The site on small ribosomal subunit protein bS6 from Bacillota poses a problem of mixed chemistry. Its β-strands expose methionine, isoleucine, valine and aromatic side chains alongside glutamate and arginine, so a binder has to cover a greasy surface while accommodating charged groups that are costly to take out of water.

The target sequence is: MAQYELMYILKPDLGDEALQEDIEKFSQMIQTAGGAVEKTDKWGRRKLAYEIQGYTEGFYVVVNFTGSGDIANEITRILRINDDVIRSIVVRLDD

The starting design, a helical minibinder of 64 residues, is: SRAREARELEEALQAGLYLTLYVWSGKPRKAREVARELARLAREREGKAREVAEAYVRLYRESQ

In silico complex, binder last:
Amino acid sequence: MAQYELMYILKPDLGDEALQEDIEKFSQMIQTAGGAVEKTDKWGRRKLAYEIQGYTEGFYVVVNFTGSGDIANEITRILRINDDVIRSIVVRLDD
Amino acid sequence: SRAREARELEEALQAGLYLTLYVWSGKPRKAREVARELARLAREREGKAREVAEAYVRLYRESQ
């Protein structure tokens, strides 16, 4: 078990309800896989440093979770194929 | 080739996300290390990868 920090960026033109549904869905996926979600920070709509897929801004979300590397890999895979997600990263905390 | 260009673009975009995360989470040592890597990419890469790396280096320097 390790601590991870996940950041993902959602399309900025999603409505608030769709944003919340995505956030809850991804949190549930981590928990269903056996992880523990410690914190979810909604950073909000921010300009991207570089245009991605025609978007100049995105909705940033950061999730701190504890779990196995398998969970980190699985959530990364799921986020990469989700149409609402522009980009994502996961980092393992050095503690 | 298209595959190389895609890998280099992905590299720059991913490093930019690391930079963003480290700046936001208050990890200035790690942010500085990633900013140096982005500066290296801006010198060594071409095309979109270079543009991305330059944009993130500029954003980082302006936030300091």
């Amino acid at each position: 078990m390790a601590q991870y920090e996940l950041m993902y960026i959602l399309k900025p033109d999603l409505g608030d309800e769709a944003l919340q549904e995505d956030i809850e869905k991804f949190s549930q996926m981590i928990q269903t896989a056996g992880g523990a979600v410690e914190k979810t920070d909604k950073w909000g709509r921010r300009k991207l440093a570089y245009e991605i897929q025609g978007y100049t801004e995105g909705f940033y979300v950061v999730v701190n979770f504890t779990g196995s590397g398998d969970i980190a890999n699985e959530i990364t895979r799921i986020l990469r194929i989700n149409d609402d997600v522009i980009r994502s990263i996961v980092v393992r905390l050095d503690d | 080739s298209r595959a190389r260009e895609a890998r280099e673009l992905e590299e720059a975009l991913q490093a930019g996300l690391y930079l963003t995360l480290y700046v936001w989470s208050g990890k200035p040592r790690k942010a500085r290390e990633v900013a140096r890597e982005l500066a290296r990419l801006a010198r060594e890469r071409e095309g979109k990868a270079r543009e991305v790396a330059e944009a993130y280096v500029r954003l980082y320097r302006e936030s300091q």

All structures here, and all verdicts on whether binding improves, weakens or stays put, are computed rather than measured. Each candidate makes one substitution in the running best, which is initially the starting design.

## Candidate 1: L17F

With L17F, the binder is predicted to bind the target less readily. L17 sits in the binder's first helix and rests against target M7, R87, S88 and I89. The phenylalanine variant cannot be placed reliably on the target, so there are no new contacts to compare, though a rigid ring may simply be too bulky here. Leucine stays.

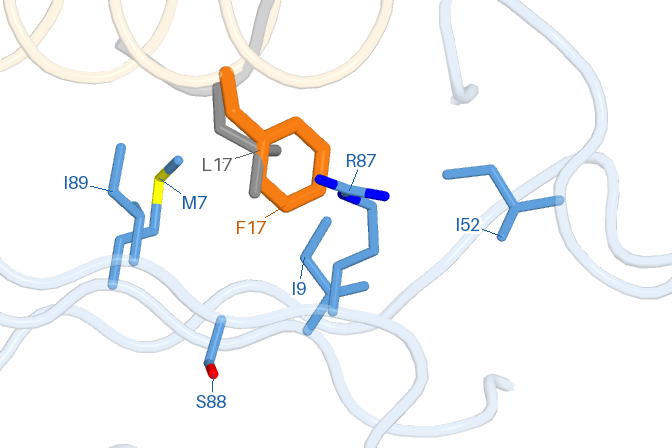
L17F near target M7, I9, I52, R87, S88 and I89, with the old side chain in gray, the new one in orange and target residues in blue. Throughout, dashed lines are the polar contacts of just the one model drawn; the discussion ignores those that don't recur across predictions.

## Candidate 2: L17I

L17I is expected to lower affinity sharply. Again no trustworthy bound arrangement emerges. Isoleucine matches leucine in size and greasiness but branches closer to the backbone, which suggests that hydrophobicity alone does not satisfy this position. The substitution is dropped.

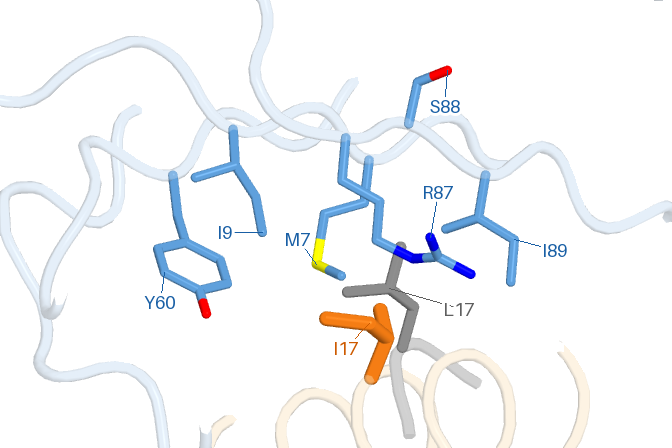
L17I beside target M7, I9, Y60, R87, S88 and I89.

## Candidate 3: L21N

Placed in the running best, L21N seems strongly unfavorable to modelled binding. One helical turn beyond position 17, binder L21 lies across target E5, M7, V62, I89 and V91. The asparagine variant has no dependable placement, plausibly because a short polar amide covers this largely nonpolar patch poorly. It is not kept.

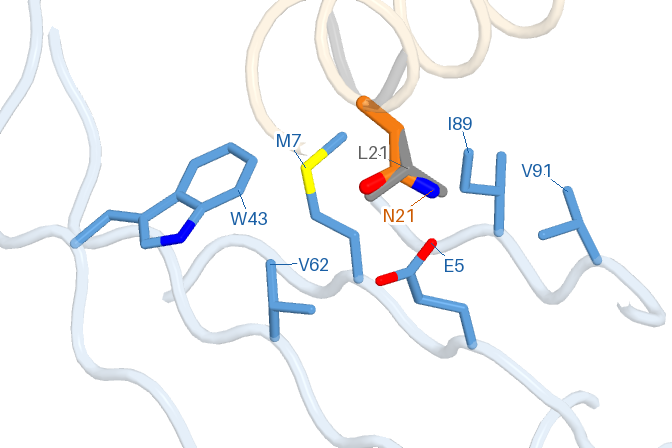
L21N, laid onto the earlier design's pose, with target E5, M7, W43, V62, I89 and V91.

## Candidate 4: L21K

Relative to the running best, L21K makes a far poorer predicted binder. Lysine could in principle pair with target E5, but the complex is too uncertain to show such a bridge. The likely cost is a charge pushed against target M7, I89 and V91, and the starting design remains the running best.

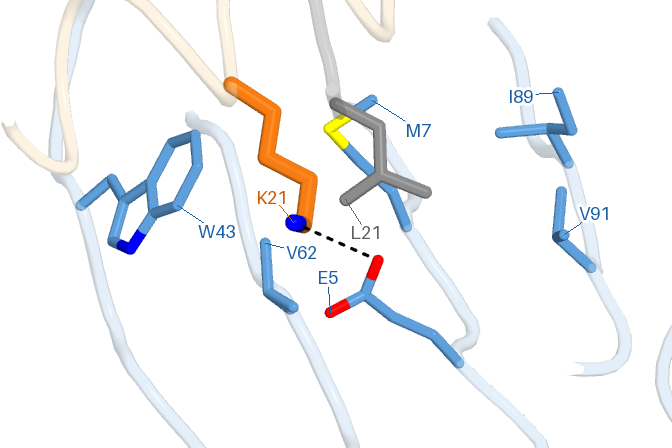
L21K among target E5, M7, W43, V62, I89 and V91.

## Candidate 5: L17T

With L17T present, the binder's hold is predicted to tighten. Threonine gives up leucine's packing against target M7 and S88, keeps I89 and forms a hydrogen bond to R87. Elsewhere, binder W24 now meets target Y60, and binder A55 meets target Y50.

Isoleucine is also β-branched, so the advantage probably comes from threonine's smaller size and its hydroxyl. L17T is carried forward.

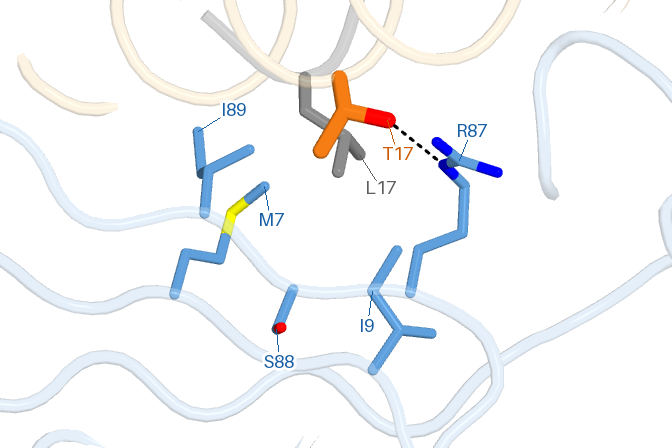
L17T with target M7, I9, R87, S88 and I89.

## Candidate 6: K27R

Given K27R, the binder is computed to bind more readily. This binder loop residue forms a salt bridge with target E5 both before and after, so the contacts do not explain the gain, although arginine's broad guanidinium group does offer more ways to meet a carboxylate. The running best becomes L17T+K27R.

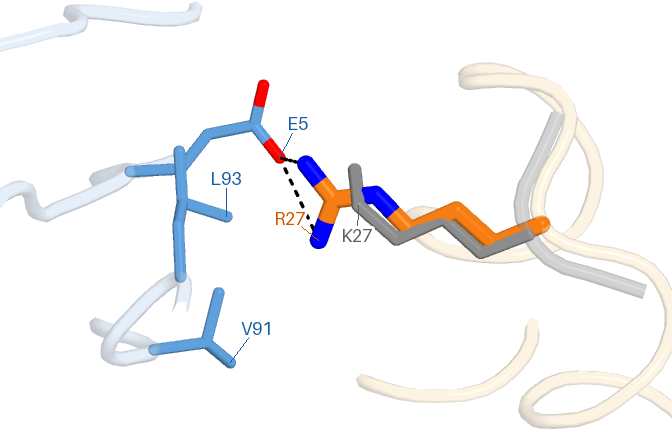
K27R near target E5, V91 and L93.

## Candidate 7: L21Y

L21Y is expected to raise affinity for the target. In the running best, binder L21 touches target M7, W43, I89 and V91. Tyrosine keeps all but W43, and it both packs against and hydrogen bonds to target E5, while binder R27 loses its bridge to that glutamate.

Unlike asparagine or lysine, tyrosine offers a broad nonpolar ring with a polar tip, which seems to suit a greasy patch bordered by an acid. The running best is now L17T+L21Y+K27R.

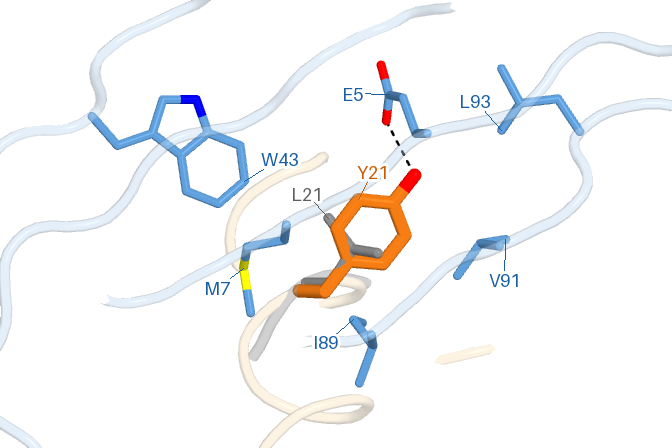
L21Y against target E5, M7, W43, I89, V91 and L93.

## Candidate 8: E10R

In the predictions, E10R appears highly unfavorable to binding. Binder E10, early in the first helix, forms a salt bridge with target R87, whereas arginine finds no lasting partner. Reversing the charge removes an attraction and probably adds repulsion, so the glutamate stays.

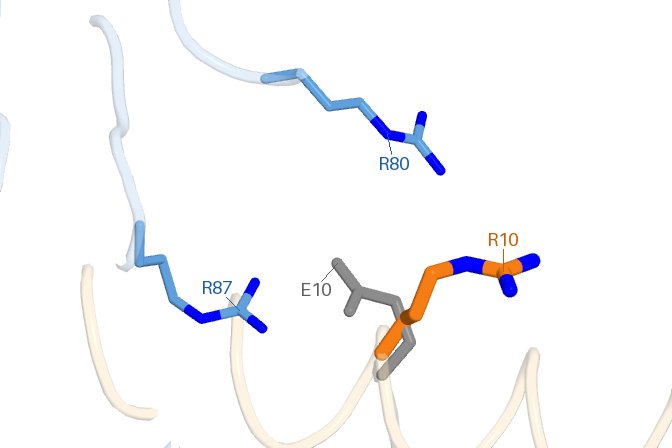
E10R with target R80 and R87.

## Candidate 9: Y56W

Compared with the running best, Y56W yields a much poorer binder in the model. Either ring at this position in the binder's third helix leans on target A49. With tryptophan, however, binder Y22 loses its packing against target V91, as does binder E51 against target Y50. The larger indole may shift how both helices sit on the target. Tyrosine is retained.

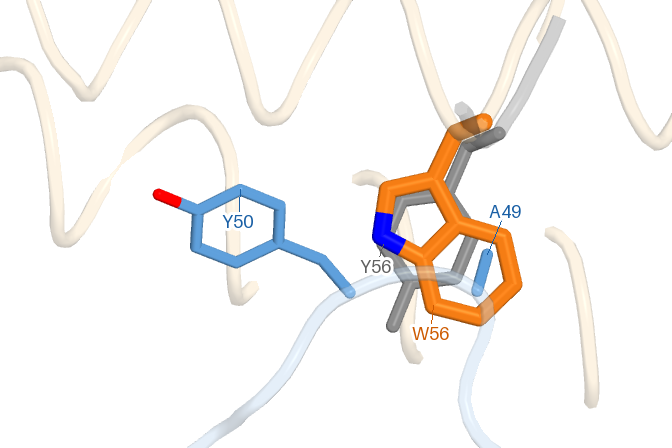
Y56W beside target A49 and Y50.

## Candidate 10: T17L

Once T17L restores the original leucine, the binder's hold is predicted to loosen greatly. Leucine touches more of the target (M7, I9, R87, S88 and I89), but the hydrogen bond from this position to R87 disappears. Binder Y22 and A55 also part from target V91 and Y50, respectively. Extra local packing apparently cannot repay a lost polar contact and a poorer fit elsewhere, and threonine stays.

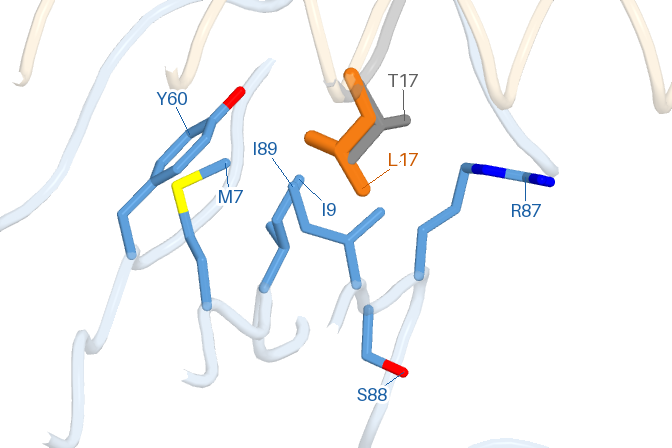
T17L among target M7, I9, Y60, R87, S88 and I89.

## Candidate 11: W24Y

Carrying W24Y, the binder is predicted to bind about as before. Binder W24, late in the first helix, rests on target W43. Tyrosine keeps that contact and adds target R46, and the bridge between binder R27 and target E5 returns. These additions bring no clear benefit, but the smaller ring seems adequate. The running best keeps W24.

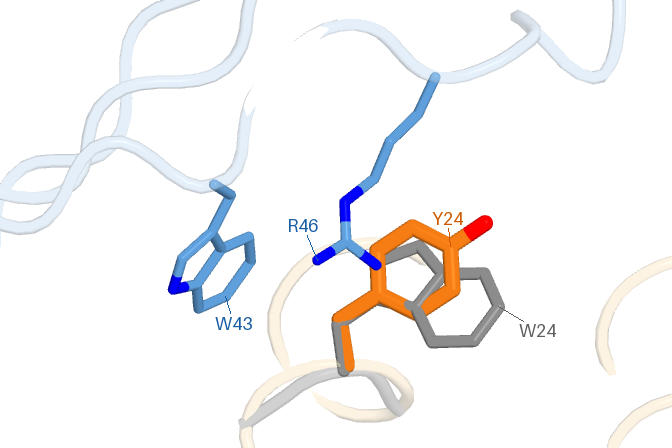
W24Y next to target W43 and R46.

## Candidate 12: T20V

T20V is expected to leave affinity essentially intact. Binder T20, in the first helix, sits against target Y60, which the similarly shaped valine only grazes. The hydroxyl at this position therefore looks dispensable, but with no gain the substitution is not adopted.

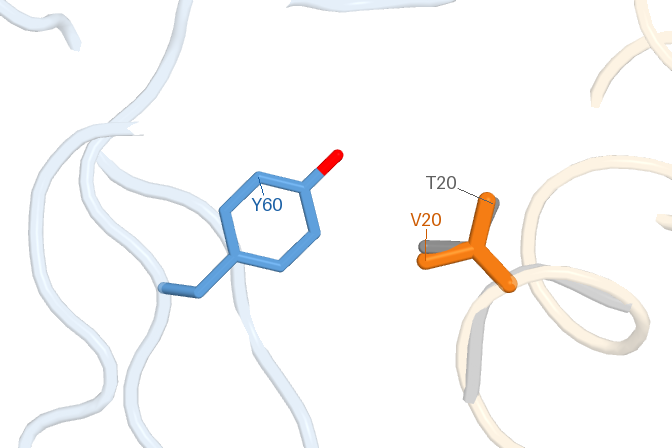
T20V near target Y60.

## Candidate 13: E51K

E51K seems inconsequential for computed binding. Binder E51, in the third helix, both hydrogen bonds to and lies against target Y50, and lysine preserves only the packing. This charge reversal is presumably tolerated because the partner is a neutral ring, whereas binder E10 faces an arginine. The running best is unchanged.

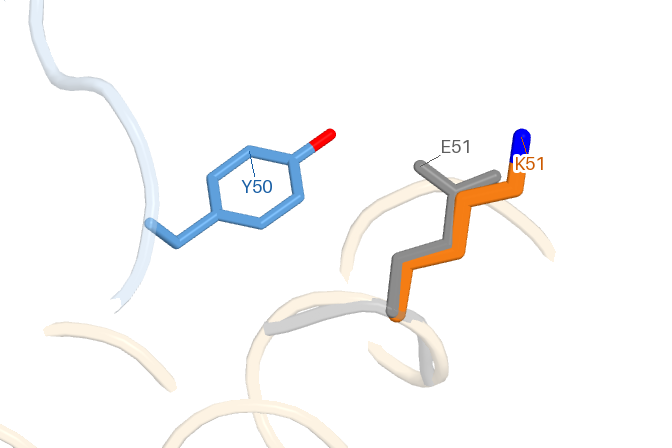
E51K beside target Y50.

## Candidate 14: T20A

Relative to the running best, T20A gives a roughly equivalent predicted binder. Alanine loses threonine's contact with target Y60 and makes no consistent replacement, and binder L59 comes away from target A49. Together with the valine result, this suggests that binder position 20 contributes little. T20 stays.

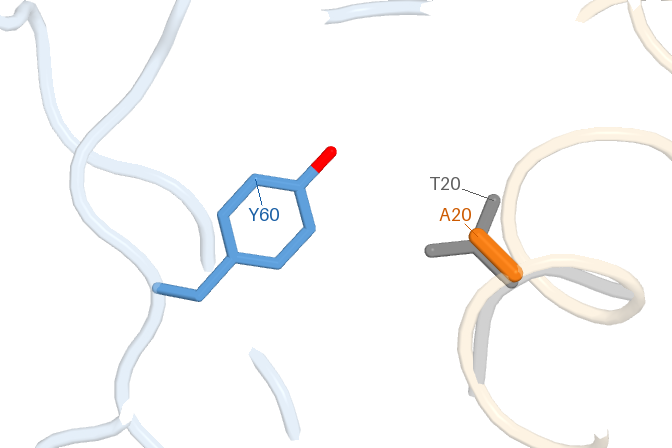
T20A with target Y60.

## Candidate 15: Y18M

With Y18M in place, the binder's hold is expected to loosen. Binder Y18, in the first helix, spans target I89 and V91, while methionine reaches only I89. Binder Y22 also loses V91, although binder R27 regains its bridge to target E5. Reduced coverage of the valine is a plausible cause, and the substitution is set aside.

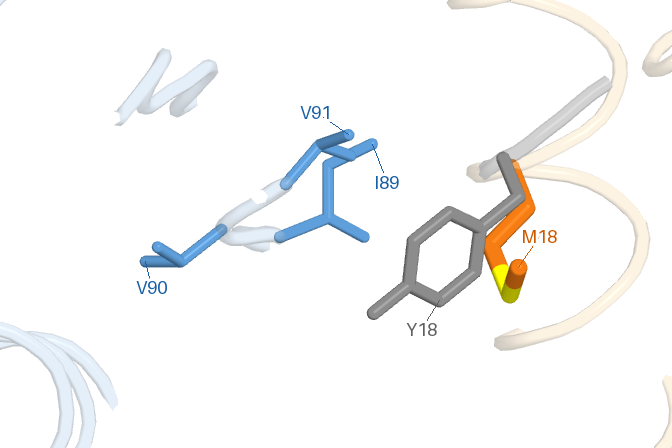
Y18M along target I89, V90 and V91.

## Candidate 16: Y18E

With Y18E, the modelled binder engages the target less readily. Like methionine, glutamate keeps target I89 and loses V91, and it also brings a charge to a nonpolar surface. Two chemically different flexible side chains falling short suggests that the breadth of the ring matters. Y18 remains.

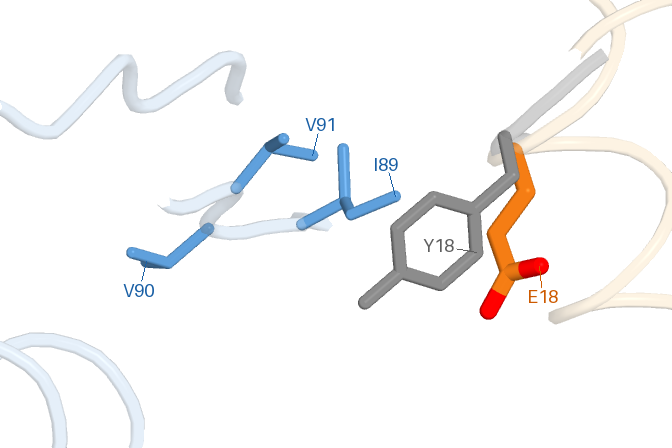
Y18E along target I89, V90 and V91.

## Candidate 17: V52A

V52A is expected to leave affinity about where it is. Binder V52, in the third helix, touches target Y50, and alanine does too. A single methyl group appears sufficient here, but it offers no advantage and is not carried forward.

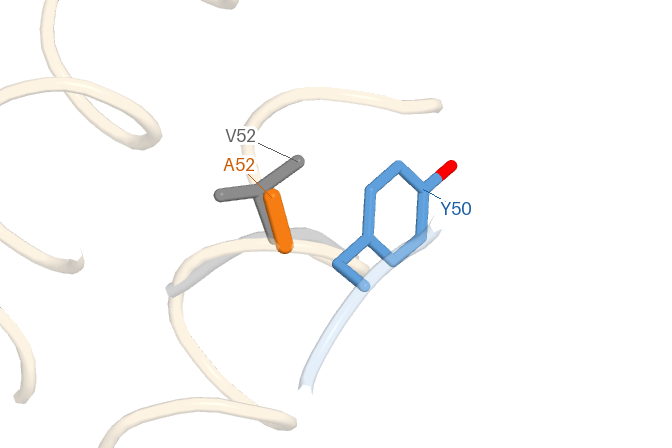
V52A next to target Y50.

## The overall best design

The overall best is candidate 7, L17T+L21Y+K27R, which is predicted to bind far better than the starting design and has a confidently modelled interface.

Its sequence is: SRAREARELEEALQAGTYLTYYVWSGRPRKAREVARELARLAREREGKAREVAEAYVRLYRESQ

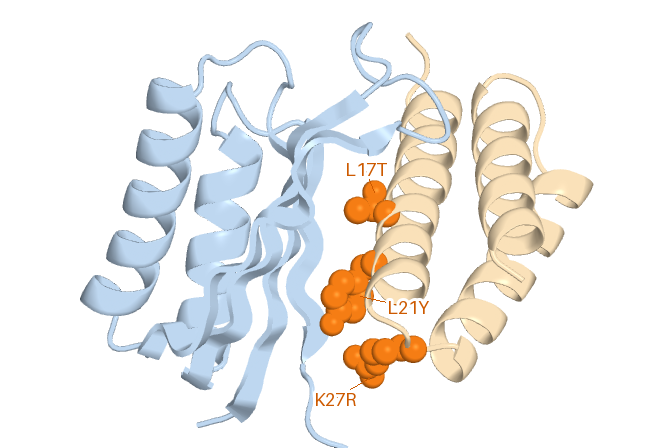
The whole final complex, with the target in pale blue, the binder in pale orange and the side chains that differ from the start as orange spheres.

## What this target wants

The predictions favor a first helix that covers the target's hydrophobic strands and supplies partners for the neighboring charges. Around target R87, that means an acid at binder position 10 and a small hydrogen-bonding threonine at 17. Over target M7, I89 and V91, it means tyrosines at binder positions 18 and 21, the latter also bonding to target E5. Arginine is favored over lysine at binder position 27, though that comparison comes before Y21 is present and the final design lacks its salt bridge.

Against the target loop bearing A49 and Y50, tyrosine is preferred to tryptophan at binder position 56. Binder positions 20, 24, 51 and 52 tolerate the substitutions tried, with only aromatic rings examined at 24.

The choices predicted to weaken binding are arginine at binder position 10, larger hydrophobic residues at 17, methionine or glutamate at 18, asparagine or lysine at 21, and a bulkier ring at 56.